The binder covers a patch of the addiction module toxin RelE, from Bacteria candidate phyla, where a loop rich in glycine and charged residues runs beside strands bearing hydrophobic side chains. The binder is an antibody Fv. Every structure and outcome here is a computed prediction, and none rests on a measurement.

Target sequence: MNLSYKPQVIKQLKKLPLSEKKKVIRKLELLANDPLTGKQLKGELAGFRSLRVWPYRIIYEISKDEITVYSIAHRQGVYK

Starting design: VH: EVQLQQSGAELVKPGASVKLSCTASGFTIENRAIHWVKQRPEQGLEWIGRIFLELGSIRYDPKFQGKATITADTSSNSAYLQVSSLTSEDTAVYYCARFLSEDDPADYWGQGTSVTVSS VL: DIQMTQTTSSLSASLGDRVTISCRASQDIDDSLNWYQQKPDGTVKLLIYYADNLQSGVPSRFSGSGSGTDYSLTISNLEQEDVATYFCQQDNYVEVTFGGGTKLEIK

Backbone model:
Amino acid sequence: MNLSYKPQVIKQLKKLPLSEKKKVIRKLELLANDPLTGKQLKGELAGFRSLRVWPYRIIYEISKDEITVYSIAHRQGVYK
Amino acid sequence: EVQLQQSGAELVKPGASVKLSCTASGFTIENRAIHWVKQRPEQGLEWIGRIFLELGSIRYDPKFQGKATITADTSSNSAYLQVSSLTSEDTAVYYCARFLSEDDPADYWGQGTSVTVSS
Amino acid sequence: DIQMTQTTSSLSASLGDRVTISCRASQDIDDSLNWYQQKPDGTVKLLIYYADNLQSGVPSRFSGSGSGTDYSLTISNLEQEDVATYFCQQDNYVEVTFGGGTKLEIK
Repeated sequence: MNLSYKPQVIKQLKKLPLSEKKKVIRKLELLANDPLTGKQLKGELAGFRSLRVWPYRIIYEISKDEITVYSIAHRQGVYK
Repeated sequence: EVQLQQSGAELVKPGASVKLSCTASGFTIENRAIHWVKQRPEQGLEWIGRIFLELGSIRYDPKFQGKATITADTSSNSAYLQVSSLTSEDTAVYYCARFLSEDDPADYWGQGTSVTVSS
Repeated sequence: DIQMTQTTSSLSASLGDRVTISCRASQDIDDSLNWYQQKPDGTVKLLIYYADNLQSGVPSRFSGSGSGTDYSLTISNLEQEDVATYFCQQDNYVEVTFGGGTKLEIK
């Protein structure tokens, strides 16, 4: 329910075009209401979840009653 | 071509510390996680932890908290593992690895660094 | 912490045989199960990822199966080059864990 942001996320949000920022912010609001909505990541990113806001991905983690957002960026190798 | 090149074998005394290196080529360590894995003689593989610089994330298995320290240096494209307060239990081969990801299902392992703690 | 159990620590088989190596997780790992081969010289190689996906360049005589907590690696038509130790690994949770390994020898 409570969201916190790593410093790099604040920088990433500031760099987004306004229309993209609005999409991402709306998705973050939905995430706060449904923390499990993102896909659980495996492998090198085990313990994280990913929520897509095309063409971006929100990388986050759930611990106790807090959601920590680590990244909002294009992923290299975004494929169809 | 992706490669992870590890530093040479170490012979160290109990109570000392050792710092092992893992240098990447074919990719930048800033945007991929580097993992460390321990293997004691005739034993299985133990995950020590990982560093993912782009995410600002360093994680350790609880058994290695306070024992191992993982760092990285983007200028040398290298990750490091420091093991402190060495005992005979720390005699092992230490591997660095880049594990598979959703976007790239390949993984790569270094050749391993042998550490022998002799008393 | 997630425990990965390979109850068979060593296995001896003949060339051409079919063998199955089992791996059990202490809780559901949602198919996040990888199989690794470690050759006698220490070289580690990914064989199977996400339970049943064959890694590029790995012979098709290797296959993976299972779900939930129970997983298997099957090697059909054993060859001399398959002499190795086989580890399962889960990467569903933040602390990655490996099974104890199964050493395969050819009689």

Binder residues are marked HC (heavy chain) or LC (light chain) and numbered sequentially along each chain; unmarked residues belong to the target. At the start, HC Arg32 forms a salt bridge with Glu44, LC Asp30 with Lys42, HC Arg59 with Glu61, and HC Glu102 with Lys39. Each round modifies the running best, and its changes carry forward only if the variant is predicted to improve on it.

## Round 1

HC aspartate 103 changes to proline and LC serine 32 to aspartate. The old aspartate grazes Gln76, while the serine lies against Lys42 and hydrogen-bonds to it.

The target is predicted to find this variant a looser partner. No reliable pose emerges. An acid beside Lys42 looks attractive, but it may repel nearby LC Asp30, or proline may distort the heavy-chain loop.

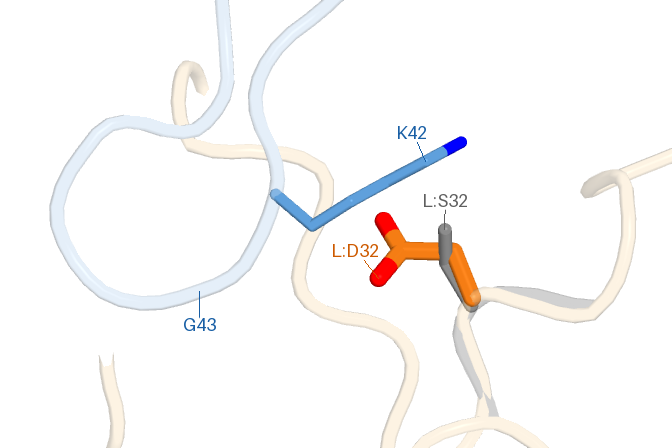
LC serine 32 to aspartate is overlaid on the earlier pose near Lys42 and Gly43, with the old side chain gray, the new one orange and target residues blue. These views use one predicted model apiece and draw its polar contacts as dashes; some don't hold up in repeat predictions, and the text doesn't count them.

## Round 2

The changes are HC glutamate 54 to tyrosine, HC leucine 55 to lysine, HC glycine 56 to aspartate and LC tyrosine 93 to aspartate. The leucine rests on Phe48, Ile59 and Tyr70, and its backbone hydrogen-bonds to Gln8. Its two neighbours brush Gln8, and LC Tyr93 skims Ala46 and Gly47.

What these changes do is reduce predicted binding. The new contacts are uncertain, though a charge on that hydrophobic patch is a likely cost.

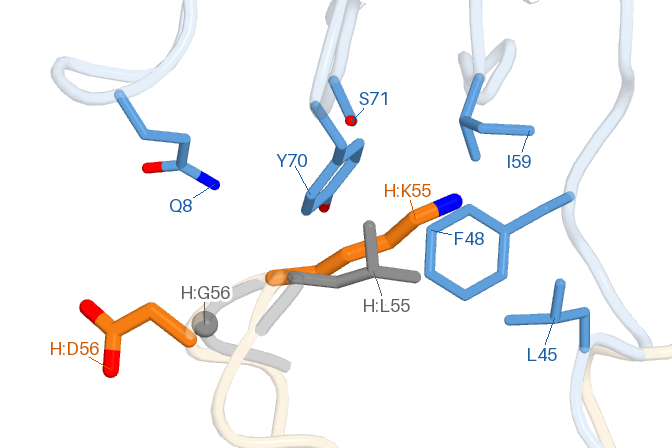
HC leucine 55 to lysine and HC glycine 56 to aspartate are overlaid on the earlier pose near Gln8, Phe48, Ile59 and Tyr70.

## Round 3

HC phenylalanine 52, which leans on Leu45, and HC phenylalanine 99, which grazes Glu44, both change to tyrosine.

This variant is modelled as a weaker binder than the running best. Its placement is unclear; perhaps an added hydroxyl lacks room or a hydrogen-bond partner.

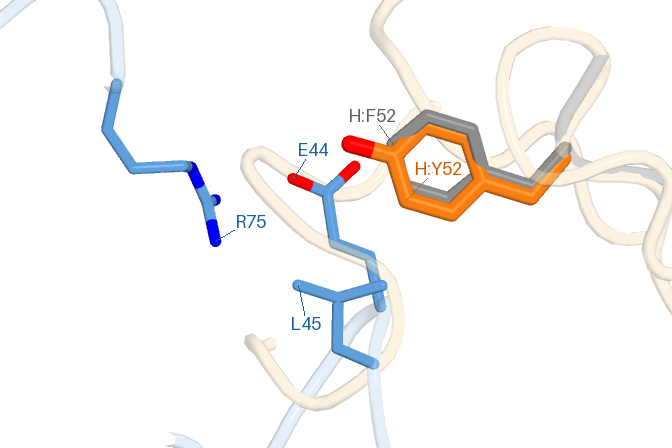
HC phenylalanine 52 to tyrosine is overlaid on the earlier pose near Glu44 and Leu45.

## Round 4

HC leucine 100 changes to isoleucine, HC aspartate 103 to threonine, LC serine 32 to alanine and LC tyrosine 93 to glycine. The leucine shares a backbone hydrogen bond with Glu44, and the serine bonds to Lys42. The other two make only glancing contact.

Together, the changes are predicted to be detrimental to binding. Alanine cannot keep serine's side-chain hydrogen bond, but without a dependable pose the cause stays open.

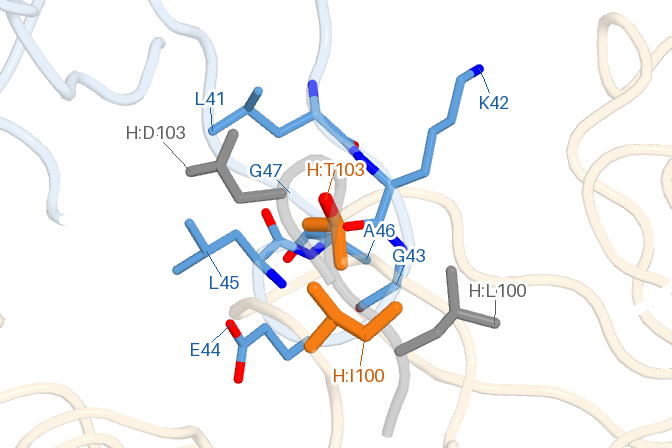
HC aspartate 103 to threonine and HC leucine 100 to isoleucine are overlaid on the earlier pose beside Leu41 through Gly47.

## Round 5

LC asparagine 92 changes to leucine and LC valine 94 to lysine. The asparagine hydrogen-bonds to Gln40 and Lys42; the valine brushes Ala46 and Gly47.

With this pair, predicted binding improves, giving a new running best. LC Leu92 lies against Gln40 and Lys42 and shares a backbone hydrogen bond with Gly47, while LC Lys94 stays peripheral. HC Arg50 loses its hydrogen bonds to Glu44 and Ala46, as does LC Ser32 to Lys42. The new packing and backbone pairing plausibly outweigh those losses.

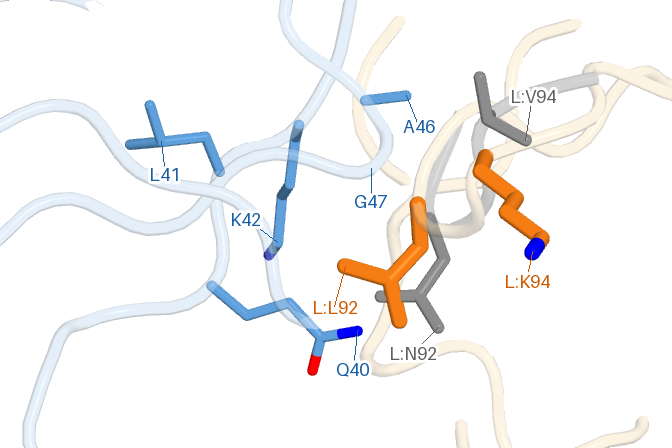
LC asparagine 92 to leucine and LC valine 94 to lysine appear with Gln40, Lys42 and Gly47.

## Round 6

The changes are HC asparagine 31 to aspartate, HC leucine 100 to isoleucine, LC isoleucine 29 to valine and LC aspartate 91 to alanine. HC Asn31 grazes Glu44, and LC Ile29 has no lasting contact. HC Leu100 and LC Asp91 bond backbone to backbone with Glu44 and Gly43, respectively.

With these in place, the binder is expected to bind much worse. No pose is trustworthy, though the loops supplying those backbone bonds may have shifted.

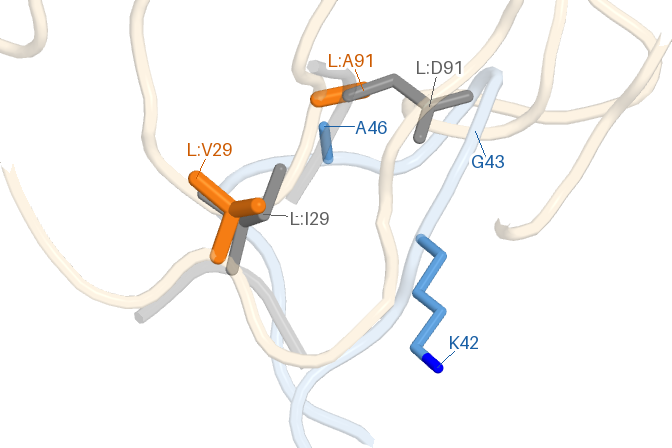
LC aspartate 91 to alanine and LC isoleucine 29 to valine are overlaid on the earlier pose near Lys42 and Gly43.

## Round 7

HC asparagine 31 changes to aspartate, HC glutamate 54 to asparagine, HC leucine 100 to lysine and LC leucine 92 to tyrosine. The first two skim Glu44 and Gln8, respectively. HC Leu100 bonds to Glu44, and LC Leu92 engages Gln40, Lys42 and Gly47.

The target is predicted to hold this variant more loosely. Its contacts are unresolved; the tyrosine may be too bulky, or the lysine poorly accommodated.

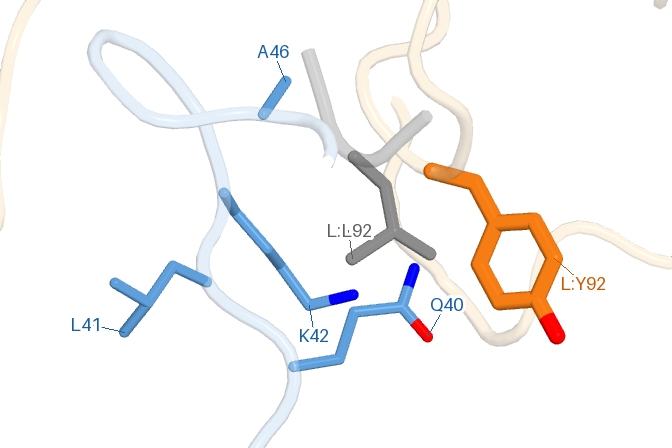
LC leucine 92 to tyrosine appears with Gln40 and Lys42.

## Round 8

HC glycine 56 changes to aspartate and LC aspartate 91 to leucine. The glycine's backbone now hydrogen-bonds to Lys6, while LC Asp91 nestles against Gly43 and bonds to it.

The computed effect is to reduce binding. Either contact could be disturbed, and the uncertain pose cannot tell us which.

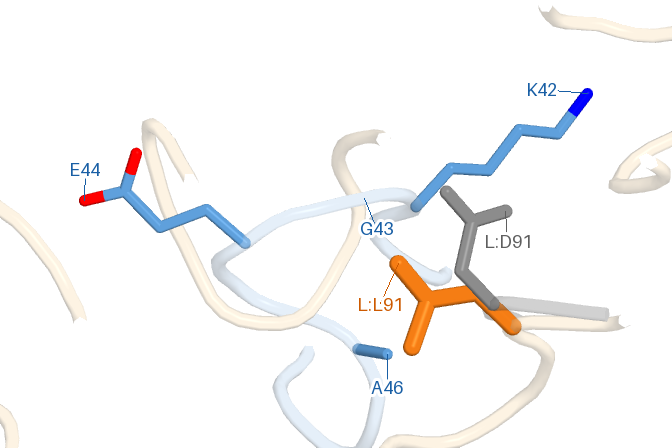
LC aspartate 91 to leucine is overlaid on the earlier pose near Gly43 and Glu44.

## Round 9

HC asparagine 31, at the edge of Glu44, changes to glutamate, and LC aspartate 91, the partner of Gly43, again changes to leucine.

This variant is predicted to be a far weaker binder than the running best. It has no reliable placement, but repulsion between the new glutamate and Glu44 could contribute.

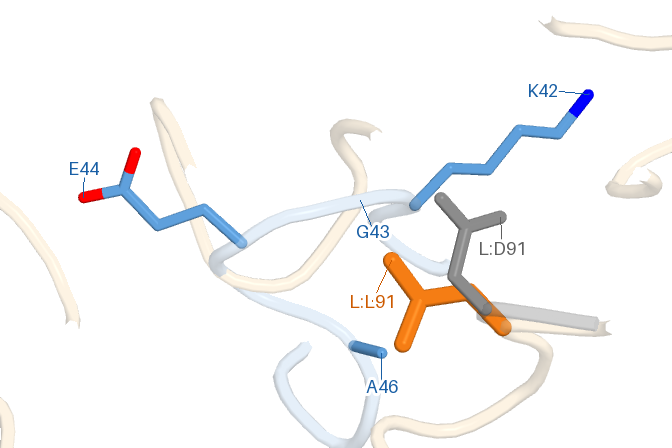
LC aspartate 91 to leucine is overlaid on the earlier pose beside Lys42, Gly43 and Ala46.

## Round 10

HC leucine 55 changes to aspartate and LC serine 32 to glutamine. The leucine covers Phe48 and Tyr70 and bonds to Gln8; the serine touches Lys42.

The pair is predicted to be highly detrimental to binding. The new contacts are unknown, but as in round 2, burying a charge against aromatic rings is probably costly. Glutamine may also crowd Lys42.

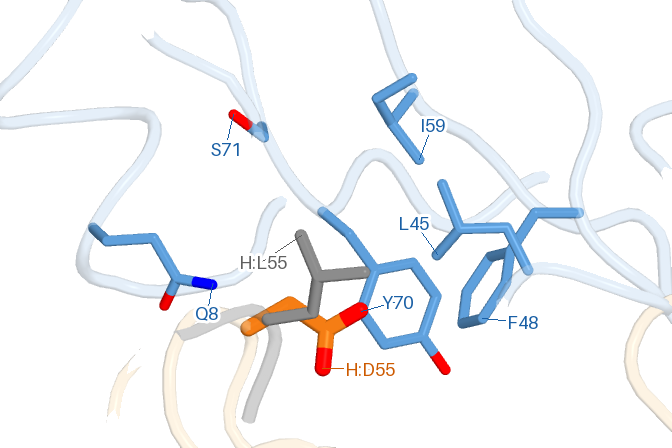
HC leucine 55 to aspartate is overlaid on the earlier pose near Phe48, Ile59 and Tyr70.

## Round 11

HC asparagine 31 changes to tyrosine and HC arginine 59 to proline. The asparagine brushes Glu44, while the arginine bridges to Glu61 and hydrogen-bonds to the Ala46 backbone.

With these changes, modelled binding weakens. The pose is doubtful, but proline cannot supply arginine's charge or donate its hydrogen bonds, which may explain the loss.

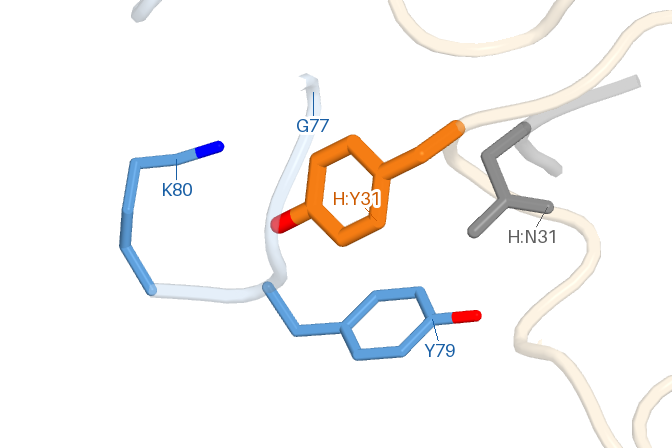
HC asparagine 31 to tyrosine appears with Gly77, Tyr79 and Lys80.

## Round 12

HC glycine 56, bonded through its backbone to Lys6, changes to tyrosine. LC serine 32, against Lys42, changes to glutamate.

So altered, the binder is expected to bind far worse, and no clear pose emerges. Both changes enlarge a small residue at the interface, so crowding is a reasonable guess.

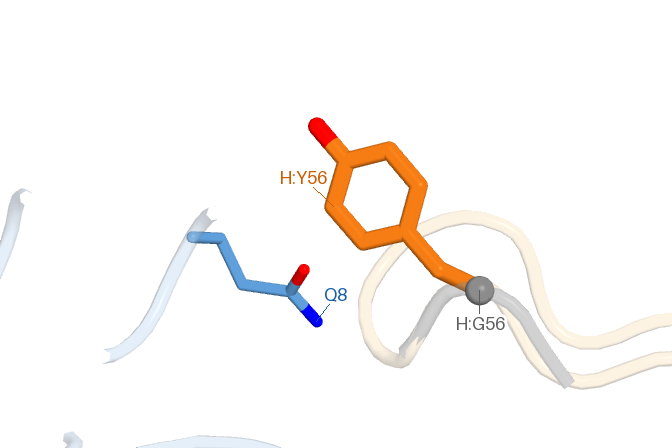
HC glycine 56 to tyrosine appears with Gln8.

## Round 13

The changes are HC glutamate 54 to proline, HC glycine 56 to aspartate, HC proline 105 to leucine and LC valine 96 to leucine. The glutamate grazes Gln8, the glycine bonds to Lys6, and the others make no consistent contact.

The target is predicted to find this a much tighter partner, and it becomes the running best. Yet the new contacts are faint: HC Pro54 with Val78, HC Asp56 with Lys6 and Gln8, LC Leu96 with Ala46, and none for HC Leu105. HC Arg50 eases off Phe48, HC Leu100 loses its Glu44 bond, and HC Glu102 its Lys39 bridge.

The contacts do not explain the gain, which may come from loop shape. Notice that HC Asp56 also belongs to two losing variants: a group's result is no verdict on each member.

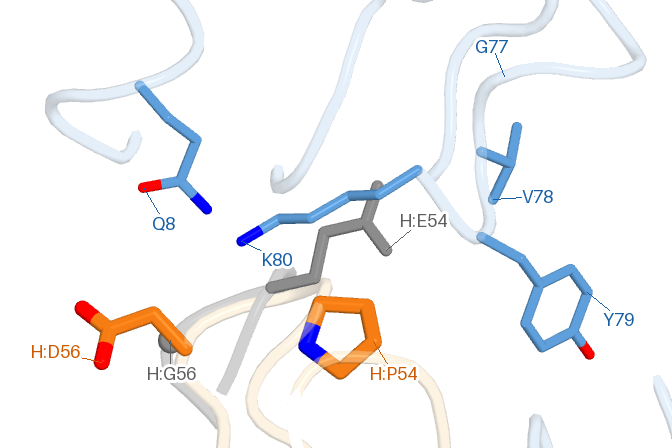
HC glycine 56 to aspartate and HC glutamate 54 to proline appear with Gln8, Val78 and Tyr79.

## Round 14

HC alanine 33 changes to leucine and HC leucine 53 to tryptophan. The alanine sits against Glu44 and bonds to it through its backbone; HC Leu53 has no lasting contact.

What this pair does is sharply reduce predicted binding. Lacking a dependable pose, we can only suspect that added bulk displaces Glu44 or reshapes the binder's loops.

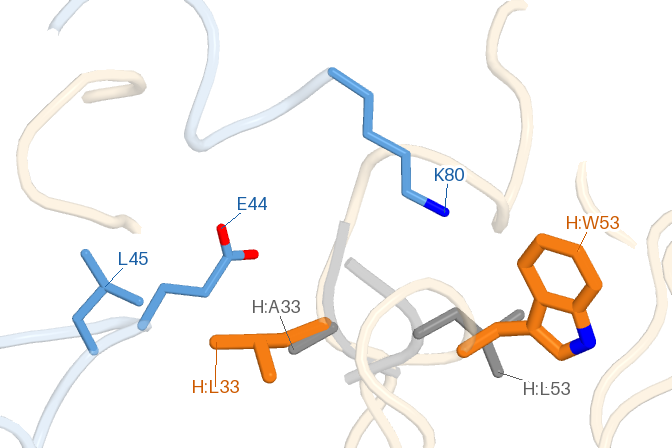
HC alanine 33 to leucine and HC leucine 53 to tryptophan are overlaid on the earlier pose near Glu44, Leu45 and Lys80.

## Round 15

HC arginine 50, now just skimming Glu44 and Phe48, changes to alanine. LC serine 32, against Lys42, changes to tyrosine.

This variant is computed to be a much weaker binder than the running best. LC Tyr32 still meets Lys42, but HC Ala50 makes no steady contact. Glu44 gains contacts with HC His35, HC Arg59 and HC Leu100 while losing HC Phe52. The HC Arg59 bridge to Glu61 and the LC Asp30 backbone bond to Lys42 also go, suggesting an unfavourable rearrangement.

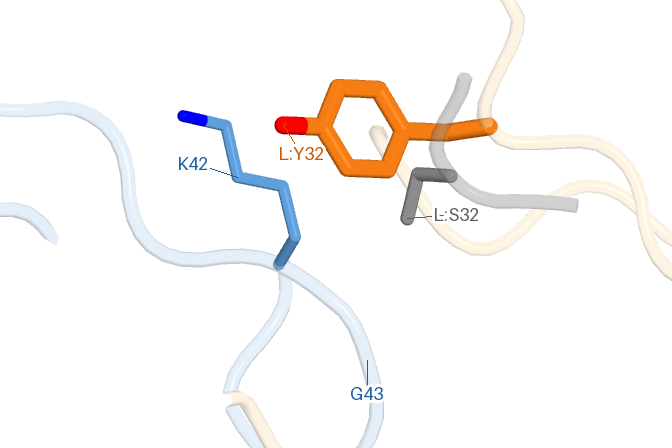
LC serine 32 to tyrosine appears with Lys42 and Gly43.

## Round 16

HC leucine 100 changes to isoleucine, LC serine 32 to alanine, LC aspartate 91 to leucine and LC tyrosine 93 to glycine. The serine touches Lys42, the aspartate pairs with the Gly43 backbone, and the others brush the same target loop.

This set is predicted to benefit binding and is carried forward. HC Ile100 restores the backbone bond to Glu44, while LC Ala32 and LC Leu91 keep their predecessors' contacts. LC Leu92 slips off Lys42 but regains its Gly47 bond, and LC Lys94 reaches Glu61 and the Ile62 backbone.

Better backbone pairing may underlie the gain. All four changes occur in earlier losing variants, so their context appears to matter.

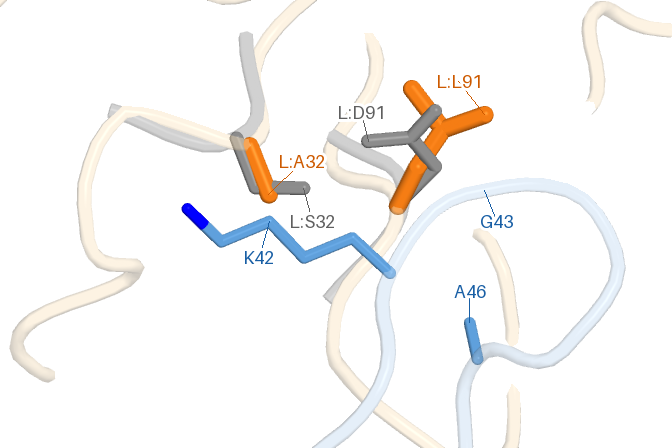
LC aspartate 91 to leucine and LC serine 32 to alanine appear with Lys42, Gly43 and Ala46.

## Round 17

LC tyrosine 50 changes to aspartate and LC leucine 92 back to asparagine. The tyrosine flanks Lys42; the leucine rests on Gln40 and bonds to Gly47.

With both changes, predicted binding weakens greatly. The pose is unresolved, but these sites may need broad nonpolar contact more than short polar groups.

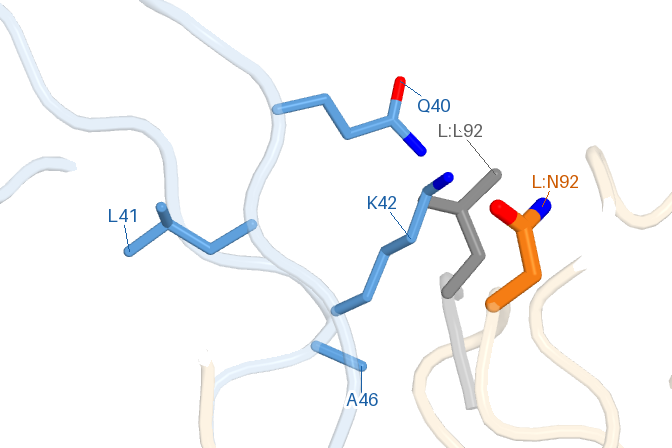
LC leucine 92 to asparagine appears with Gln40 and Lys42.

## Round 18

HC isoleucine 29 changes to valine and HC aspartate 107 to alanine. Neither old residue consistently touches the target.

With these in place, the binder is expected to bind better, and both are kept. The new residues make no steady contact either, so any benefit is presumably indirect, perhaps through loop support.

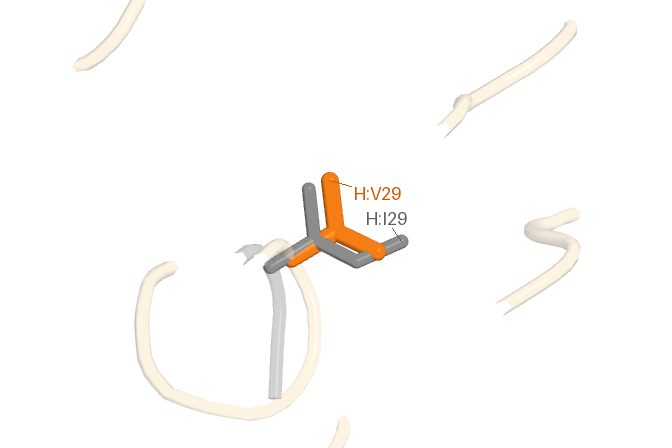
HC isoleucine 29 to valine appears with no target residue close enough to draw.

## What the target wants

The round 18 design is the overall best, with predicted binding far better than at the start and a confidently modelled interface.

Final design: VH: EVQLQQSGAELVKPGASVKLSCTASGFTVENRAIHWVKQRPEQGLEWIGRIFLPLDSIRYDPKFQGKATITADTSSNSAYLQVSSLTSEDTAVYYCARFISEDDLAAYWGQGTSVTVSS VL: DIQMTQTTSSLSASLGDRVTISCRASQDIDDALNWYQQKPDGTVKLLIYYADNLQSGVPSRFSGSGSGTDYSLTISNLEQEDVATYFCQQLLGKELTFGGGTKLEIK

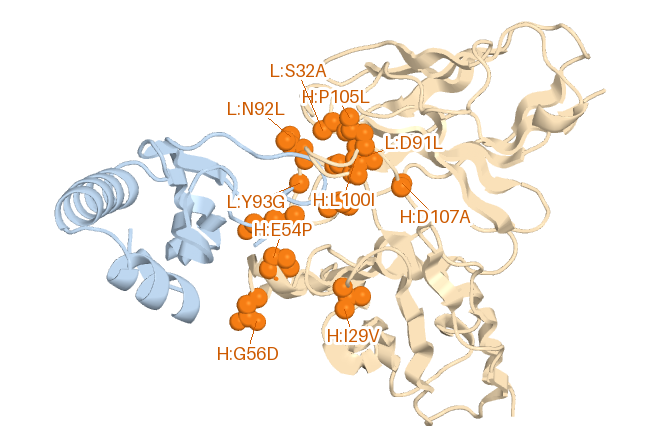
The whole final complex shows the target in pale blue, the binder in pale orange, and side chains that differ from the start as orange spheres.

The predictions favor backbone pairing with the target loop: LC Leu91 with Gly43, HC Ile100 with Glu44 and LC Leu92 with Gly47. They also favor surrounding each of Lys42 and Glu44 with an opposite charge, an aromatic ring and a small residue. Lys42 has LC Asp30, LC Tyr50 and LC Ala32; Glu44 has HC Arg32, HC Phe52 and HC Ala33.

Beside the loop, the favored design keeps hydrophobic HC Leu55 on Phe48, Tyr70 and Val78. Acidic HC Asp56 bridges to Lys6, and basic HC Arg59 and LC Lys94 bridge to Glu61.

The predictions discourage charge at HC 55, side chains larger than serine at LC 32, added bulk at HC 33, removal of the arginines at HC 50 and HC 59, and short polar residues at LC 50 and LC 92. Because every round combines changes, each of these preferences is an inference, and a change that fares poorly in one combination can deserve another try.